Scientist: The target is a DUF7674 family protein from Alphaproteobacteria, and the sequence may be just one domain of it. The site poses a mixed chemical problem: oily and aromatic side chains on helices, acids close beside them, and polar loop residues at the edge. A binder has to bury grease, answer negative charge and satisfy polar groups all at once. Which side chains manage that?

Target sequence: MSAINISFCCHLAFIFPELLSLLEEHLKDNTGEILPHLLMYDYCQLVSNDLGNRPWHKELLHTLEKIYSETDDDISNLIAVSFIESIHFTNDLDNKYTSLLGPKLLKHYNLVFKGYKT

The binder is a nanobody, numbered straight along the chain as shown, not by an antibody scheme.

Starting nanobody: QVQLQESGGGLVAAGGSLRLSCAASGNISSIRRMGWYRQAPGKERELVASINRLGSITYADSVKGRFTISRDNAKNTVYLAMASLKPEDTAVYYCAALVLTAGRDSARPLNPHDYWGQGTQVTVSS

Colleague: One caution applies throughout: the structures and the rankings all come from a structure prediction model, and no experiment has tested them. Each candidate is compared with the parent, meaning the best design so far.

Scientist: Take CDR2 first, with R53→A plus L54→I. How does that candidate do?

Colleague: It ranks worse, so the parent stays. In the parent, R53 forms salt bridges with the target's E25, D29 and D42, and L54 packs against target Q45 and L46. The model places neither new side chain confidently. Alanine has no charge to offer three acids, which probably matters, though the effect of L54→I can't be separated out.

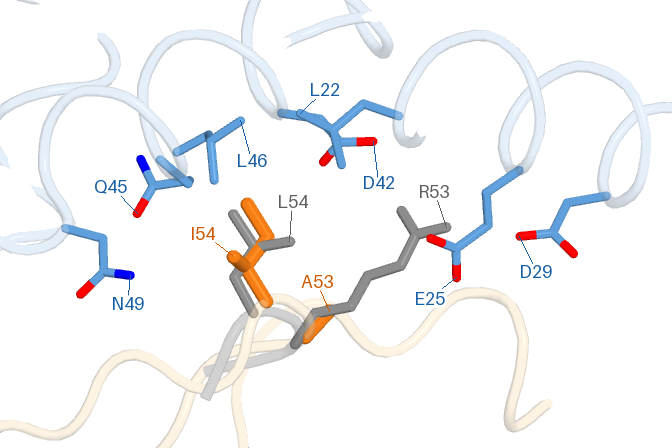
R53→A and L54→I in the nanobody (old side chains gray, new ones orange) near target residues L22, E25, D29, D42, Q45, L46 and N49 (blue). In every panel, a dashed line is a polar contact in that particular model; a bond that most other predictions lack is treated as absent in the text.

Scientist: Next, R32→Y in CDR1 plus P109→L in CDR3?

Colleague: That ranks far worse and is dropped. R32 had a salt bridge with target D42 and also lay against L38 and Y41, while P109 packed on target H37 and V81. Neither replacement gets a confident position. Tyrosine can't supply the lost positive charge, a likely part of the problem.

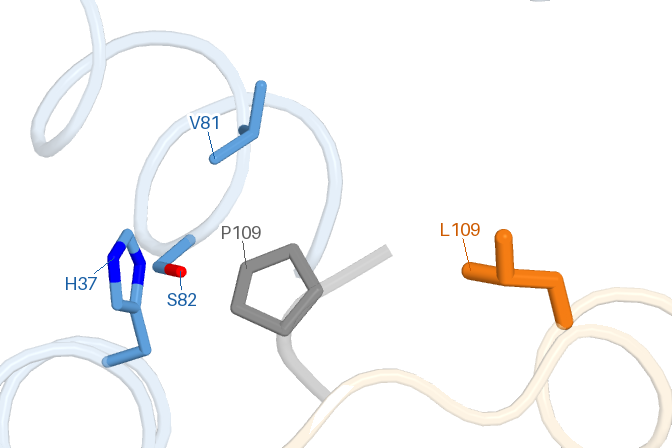
P109→L in the nanobody, laid onto the parent's pose, near target residues H37, V81 and S82.

Scientist: What about P109→Y plus L110→N, neighbours in CDR3?

Colleague: This pair is expected to hurt, and the parent is unchanged. P109 covers target H37 and V81; L110 covers H37, L38 and Y41. The new contacts can't be read with confidence. Asparagine is polar where leucine was oily, so it probably suits that patch less well.

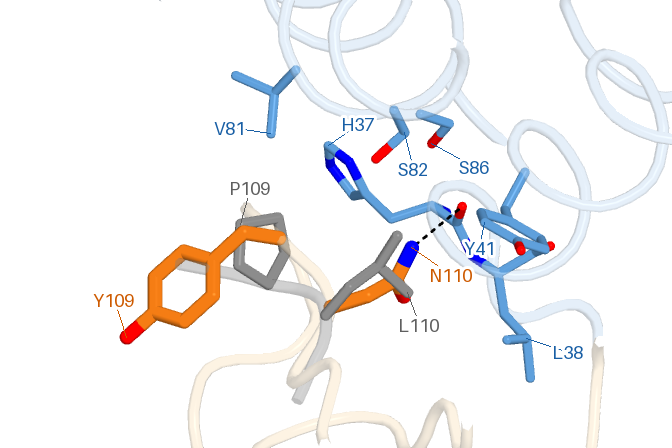
P109→Y and L110→N in the nanobody near target residues H37, L38, Y41, V81, S82 and S86.

Scientist: And R32→H plus R33→F, both in CDR1?

Colleague: The modelled interaction gets much weaker, so neither is kept. Alongside R32's contacts with target L38, Y41 and D42, this candidate gives up R33, whose side chain hydrogen-bonds to the backbone of target F89 and to N91. Phenylalanine can't form those side-chain hydrogen bonds, a plausible reason for part of the drop. The model is unsure where either new residue sits.

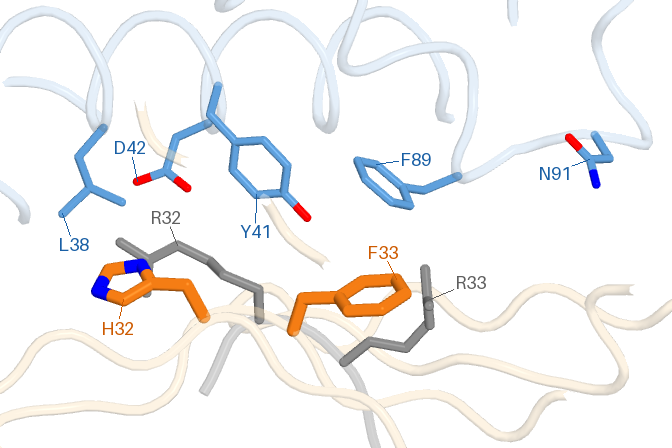
R32→H and R33→F in the nanobody near target residues L38, Y41, D42, F89 and N91.

Scientist: Try S50→M in CDR2 plus D105→W in CDR3.

Colleague: Worse again in the ranking, and the parent holds. The old residues did little: S50 only grazes target N91, and D105 only grazes M1. With no confident placement for the methionine or the tryptophan, the contacts don't explain the result.

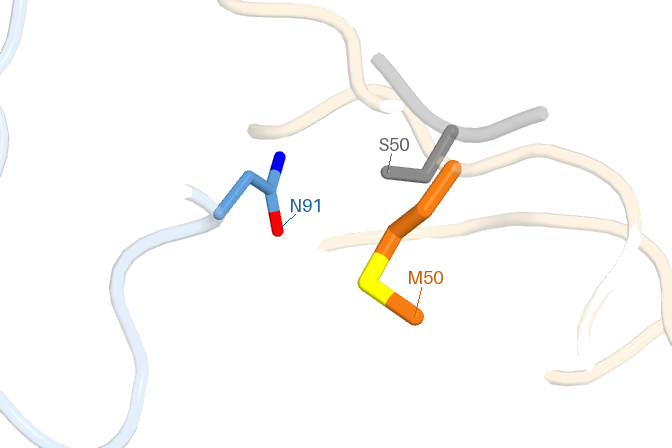
S50→M in the nanobody near target residue N91.

Scientist: Now S56→F in CDR2 plus P112→F in CDR3, two aromatics at once?

Colleague: This candidate ranks better and becomes the parent. S56 had only grazed target N49, whereas F56 packs on L46 and N49. P112 had no lasting contact, and F112 now lies against target Y41 and F89. Extra buried aromatic surface is a reasonable explanation, but the pair came together, so neither can claim the gain.

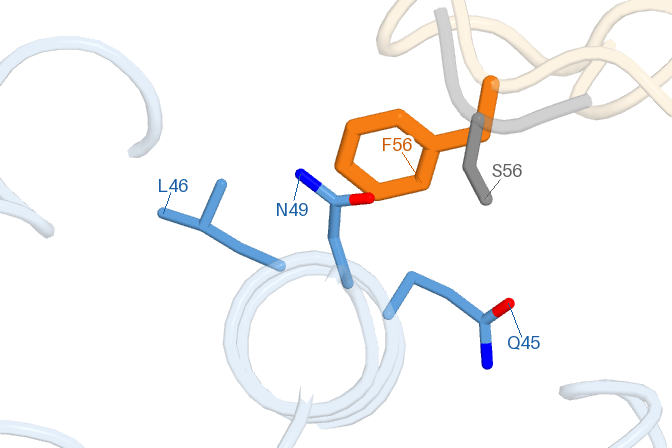
S56→F in the nanobody near target residues Q45, L46 and N49.

Scientist: From that parent, S29→E in CDR1 plus T58→V in CDR2?

Colleague: It ranks lower, and both are discarded. S29 packed on target D29, and E29 loses that contact; two negative charges would tend to repel. V58 actually packs on target N91, which T58 only grazed, and R33 gains a hydrogen bond to the backbone of F89. Those additions don't rescue the candidate.

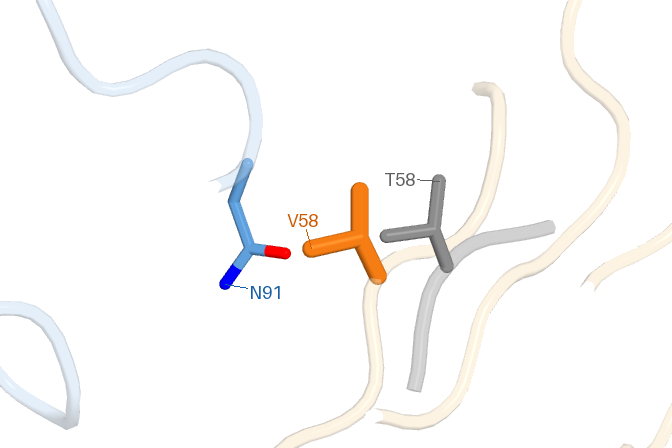
T58→V in the nanobody near target residue N91.

Scientist: What does L54→F in CDR2 plus L100→V in CDR3 do?

Colleague: It ranks far better and is the new parent. F54 keeps L54's packing on target Q45 and L46, adds L22, and its backbone hydrogen-bonds to N49. V100 keeps Y41 but gives up L38. Elsewhere, R33 gains contacts with F89 and N91, while R53 loses its salt bridge with D29. The larger aromatic probably fills the oily patch better, though the two replacements aren't tested apart.

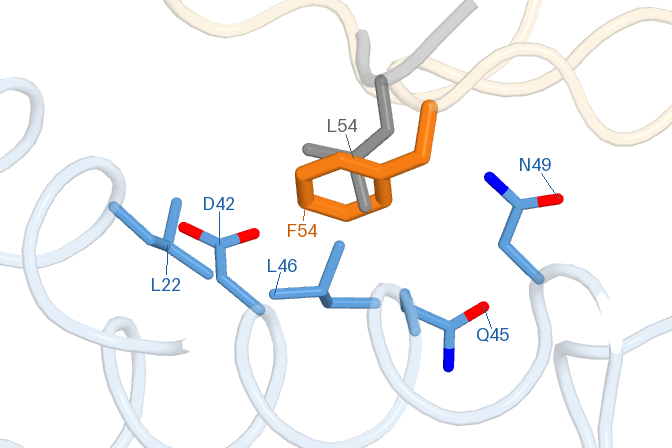
L54→F in the nanobody near target residues L22, D42, Q45, L46 and N49.

Scientist: How about L110→G plus F112→P, both in CDR3?

Colleague: This one is predicted to be far weaker, and the parent stays. G110 loses all of L110's packing on target H37, L38 and Y41, as expected with no side chain. P112 keeps F89 but loses Y41. The loop finds new contacts, including a salt bridge from R104 to target E33, yet they don't make up the difference.

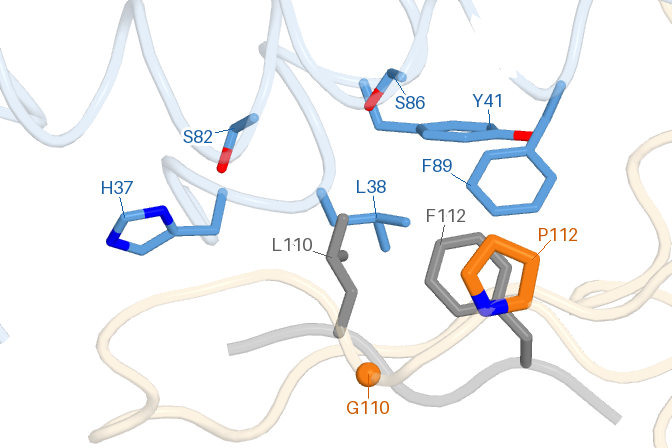
L110→G and F112→P in the nanobody near target residues H37, L38, Y41, S82, S86 and F89.

Scientist: R32→I in CDR1 plus A102→T in CDR3?

Colleague: Far worse, so R32 and A102 remain. In this parent R32 packs on target Y41 and D42 and holds the salt bridge with D42, while A102 packs on L35. Isoleucine is oily and uncharged, a poor partner for an acid. The model commits to no position for either newcomer.

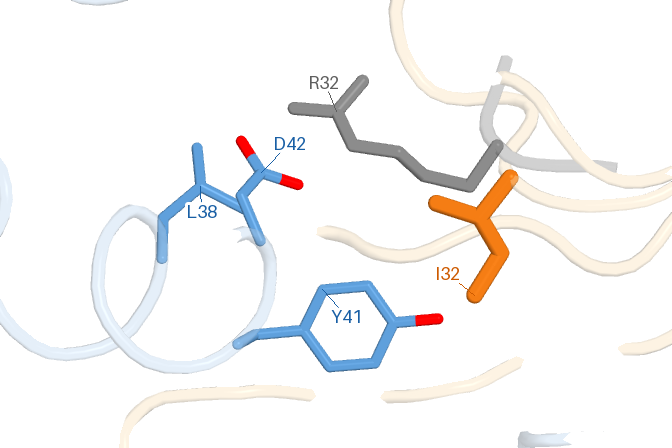
R32→I in the nanobody near target residues L38, Y41 and D42.

Scientist: V100→Y plus F112→M, again in CDR3?

Colleague: Those two are expected to reduce affinity sharply, and they go no further. V100 packs on target Y41, and F112 on Y41 and F89. Tyrosine is much bulkier than valine and methionine isn't aromatic, so either could upset this cluster, but the uncertain placement leaves that open.

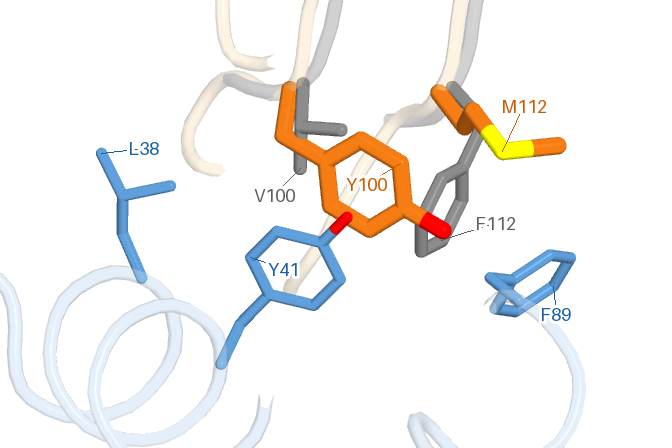
V100→Y and F112→M in the nanobody near target residues L38, Y41 and F89.

Scientist: R32→F plus F56→I?

Colleague: The ranking falls a long way, and the parent survives. R32 loses its charge opposite target D42 once more. F56, which in this parent packs on L93, becomes a smaller, non-aromatic side chain. Neither new contact is resolved, so the blame can't be divided.

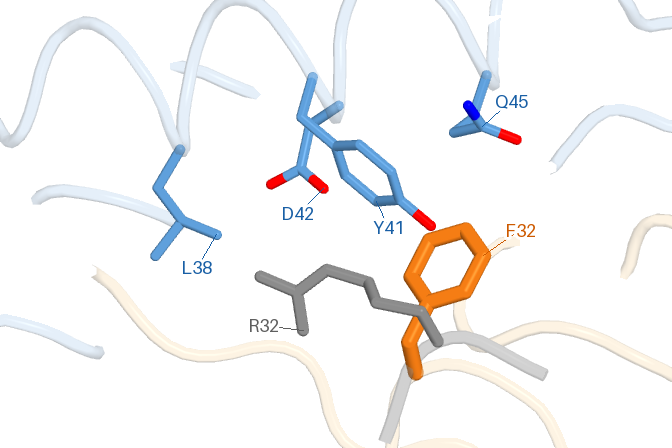
R32→F in the nanobody near target residues L38, Y41, D42 and Q45.

Scientist: Then R32→S plus F56→S, two small polar residues?

Colleague: That candidate ranks better and takes over as the parent. S32 gives up the salt bridge with target D42 but hydrogen-bonds to Y41 and packs on it. S56 swaps F56's packing on L93 for hydrogen bonds to the side chain and backbone of S48, and it touches N49. N52 also gains hydrogen bonds, to S48 and the backbone of Q45. Small polar groups seem to suit this polar edge, though the pair shares the credit.

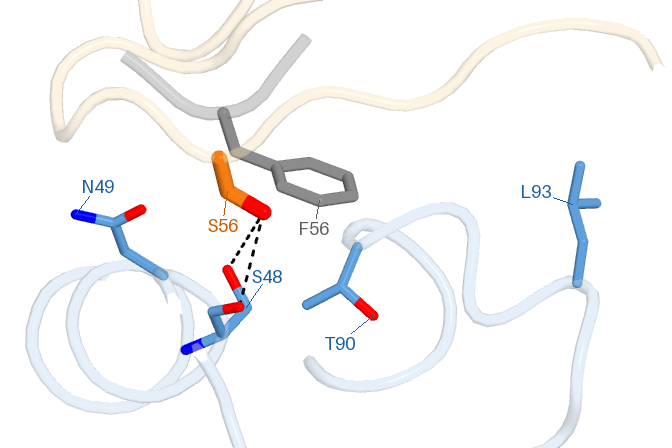
F56→S in the nanobody near target residues S48, N49, T90 and L93.

Scientist: N52→T plus S56→G, both in CDR2?

Colleague: Much worse; both are rejected. T52 loses N52's hydrogen bonds to target S48 and the backbone of Q45. G56 has no side chain to hydrogen-bond with S48 and merely brushes N49. Losing that polar network probably accounts for the fall.

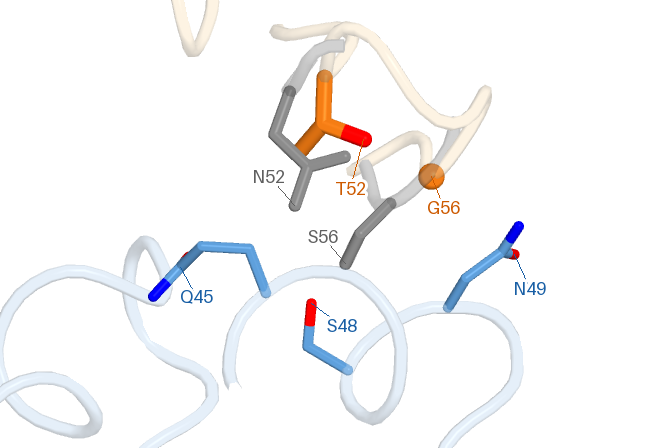
N52→T and S56→G in the nanobody near target residues Q45, S48 and N49.

Scientist: What if R53→N goes in with F54→L?

Colleague: The modelled interaction weakens greatly, so the parent is kept. N53 loses the salt bridges to target E25 and D42, as an uncharged residue must. L54 still packs on L22, Q45 and L46 but loses D42 and the backbone hydrogen bond to N49. N52's hydrogen bonds vanish too.

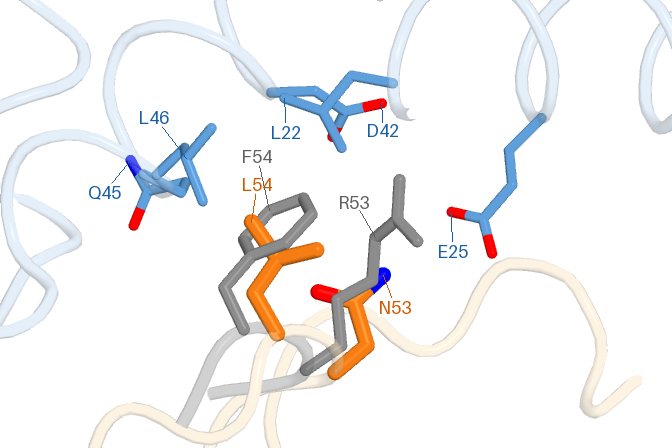
R53→N and F54→L in the nanobody near target residues L22, E25, D42, Q45 and L46.

Scientist: T58→M in CDR2 plus F112→Q in CDR3?

Colleague: It ranks far lower and isn't carried forward. M58 packs on target N91 and L93 just as T58 does, so its contacts show no reason for harm. Q112 keeps F89 but loses Y41, perhaps because it is polar and not aromatic. S56 also stops packing on S48.

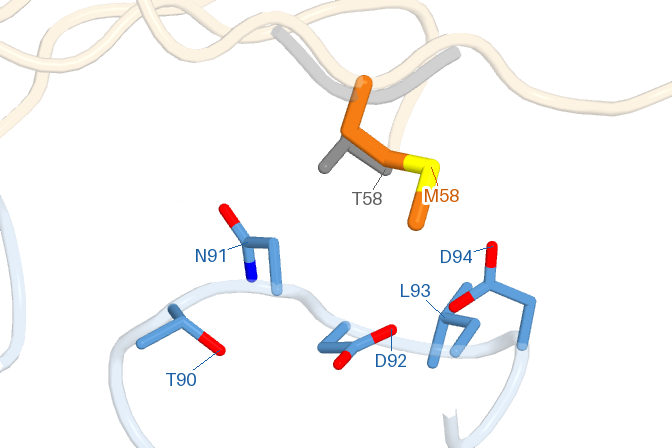
T58→M in the nanobody near target residues T90, N91, D92, L93 and D94.

Scientist: L98→I plus V100→I are mild changes in CDR3. Do they matter?

Colleague: They do: the candidate ranks far worse, and the parent remains. I98 loses L98's packing on target F89. I100 keeps Y41 and even adds L38, while R33 gains a hydrogen bond to the backbone of T90. Leucine and isoleucine are equally oily, so side-chain shape may matter at 98, but the contacts don't fully explain so large a drop.

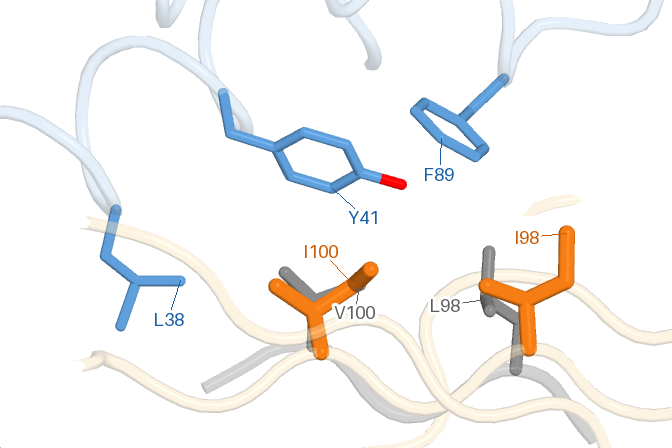
L98→I and V100→I in the nanobody near target residues L38, Y41 and F89.

Scientist: And R33→T in CDR1 plus L98→E in CDR3?

Colleague: That is expected to hurt badly, and neither is adopted. T33 loses R33's hydrogen bond to the backbone of target F89. E98 no longer packs on F89 and only skims Y41; a charged group is a poor swap for an oily one there. Around them, N52 loses its hydrogen bond to S48, and S56 loses its side-chain bond to the same residue.

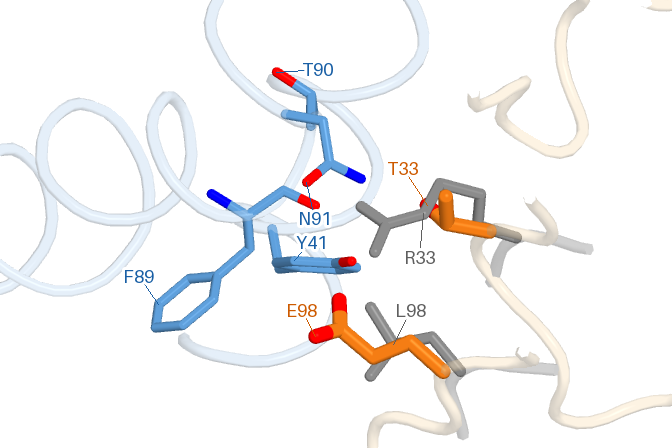
R33→T and L98→E in the nanobody near target residues Y41, F89, T90 and N91.

Scientist: So which design stands as the best overall?

Colleague: The one that came from R32→S plus F56→S. Against the start it carries R32→S, L54→F, L100→V and P112→F, with position 56 back to its original serine. It ranks far better than the start, and its predicted interface is confident.

Best design: QVQLQESGGGLVAAGGSLRLSCAASGNISSISRMGWYRQAPGKERELVASINRFGSITYADSVKGRFTISRDNAKNTVYLAMASLKPEDTAVYYCAALVVTAGRDSARPLNFHDYWGQGTQVTVSS

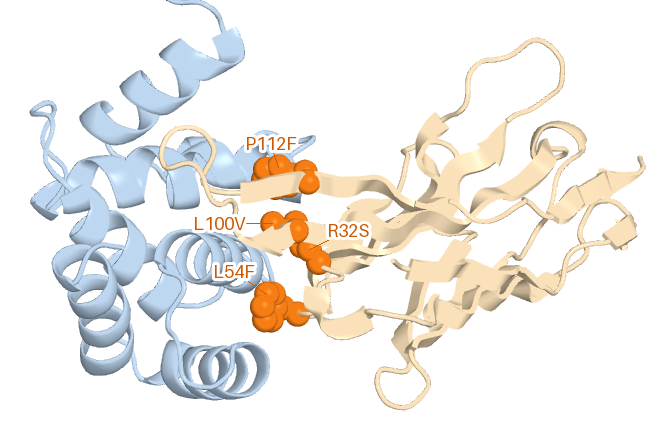
The whole final complex, with the target pale blue, the nanobody pale orange, and the side chains that differ from the start as orange spheres.

Scientist: What, then, does this target want from a binder?

Colleague: The predictions favor three kinds of contact. The first is positive charge facing the acids: R53 pairs with target E25 and D42, and both uncharged replacements there came in losing candidates. R33 also deserves keeping, for its hydrogen bond to the backbone of F89.

The second is well-fitted oily surface. F54 covers target L22 and L46, and leucine or isoleucine there came in weaker candidates. F112 sits on Y41 and F89; proline, methionine and glutamine all accompanied losses. L98, V100, P109 and L110 complete this surface, and even similar oily replacements didn't help at 98 or 100.

The third is small polar groups at the edge: N52 and S56 around target Q45, S48 and N49, with S32 beside Y41. Position 56 is subtle, since phenylalanine also came in a winning candidate before serine replaced it, whereas isoleucine and glycine came in losing ones. At 32, arginine served the earlier parents, and tyrosine, histidine, isoleucine and phenylalanine all came in losing pairs.

What to avoid is removing charge at 53, adding negative charge at 29 or 98, and stripping side chains from 56 or 110. Every replacement was tested in a pair, so these are leanings for single positions, not proofs.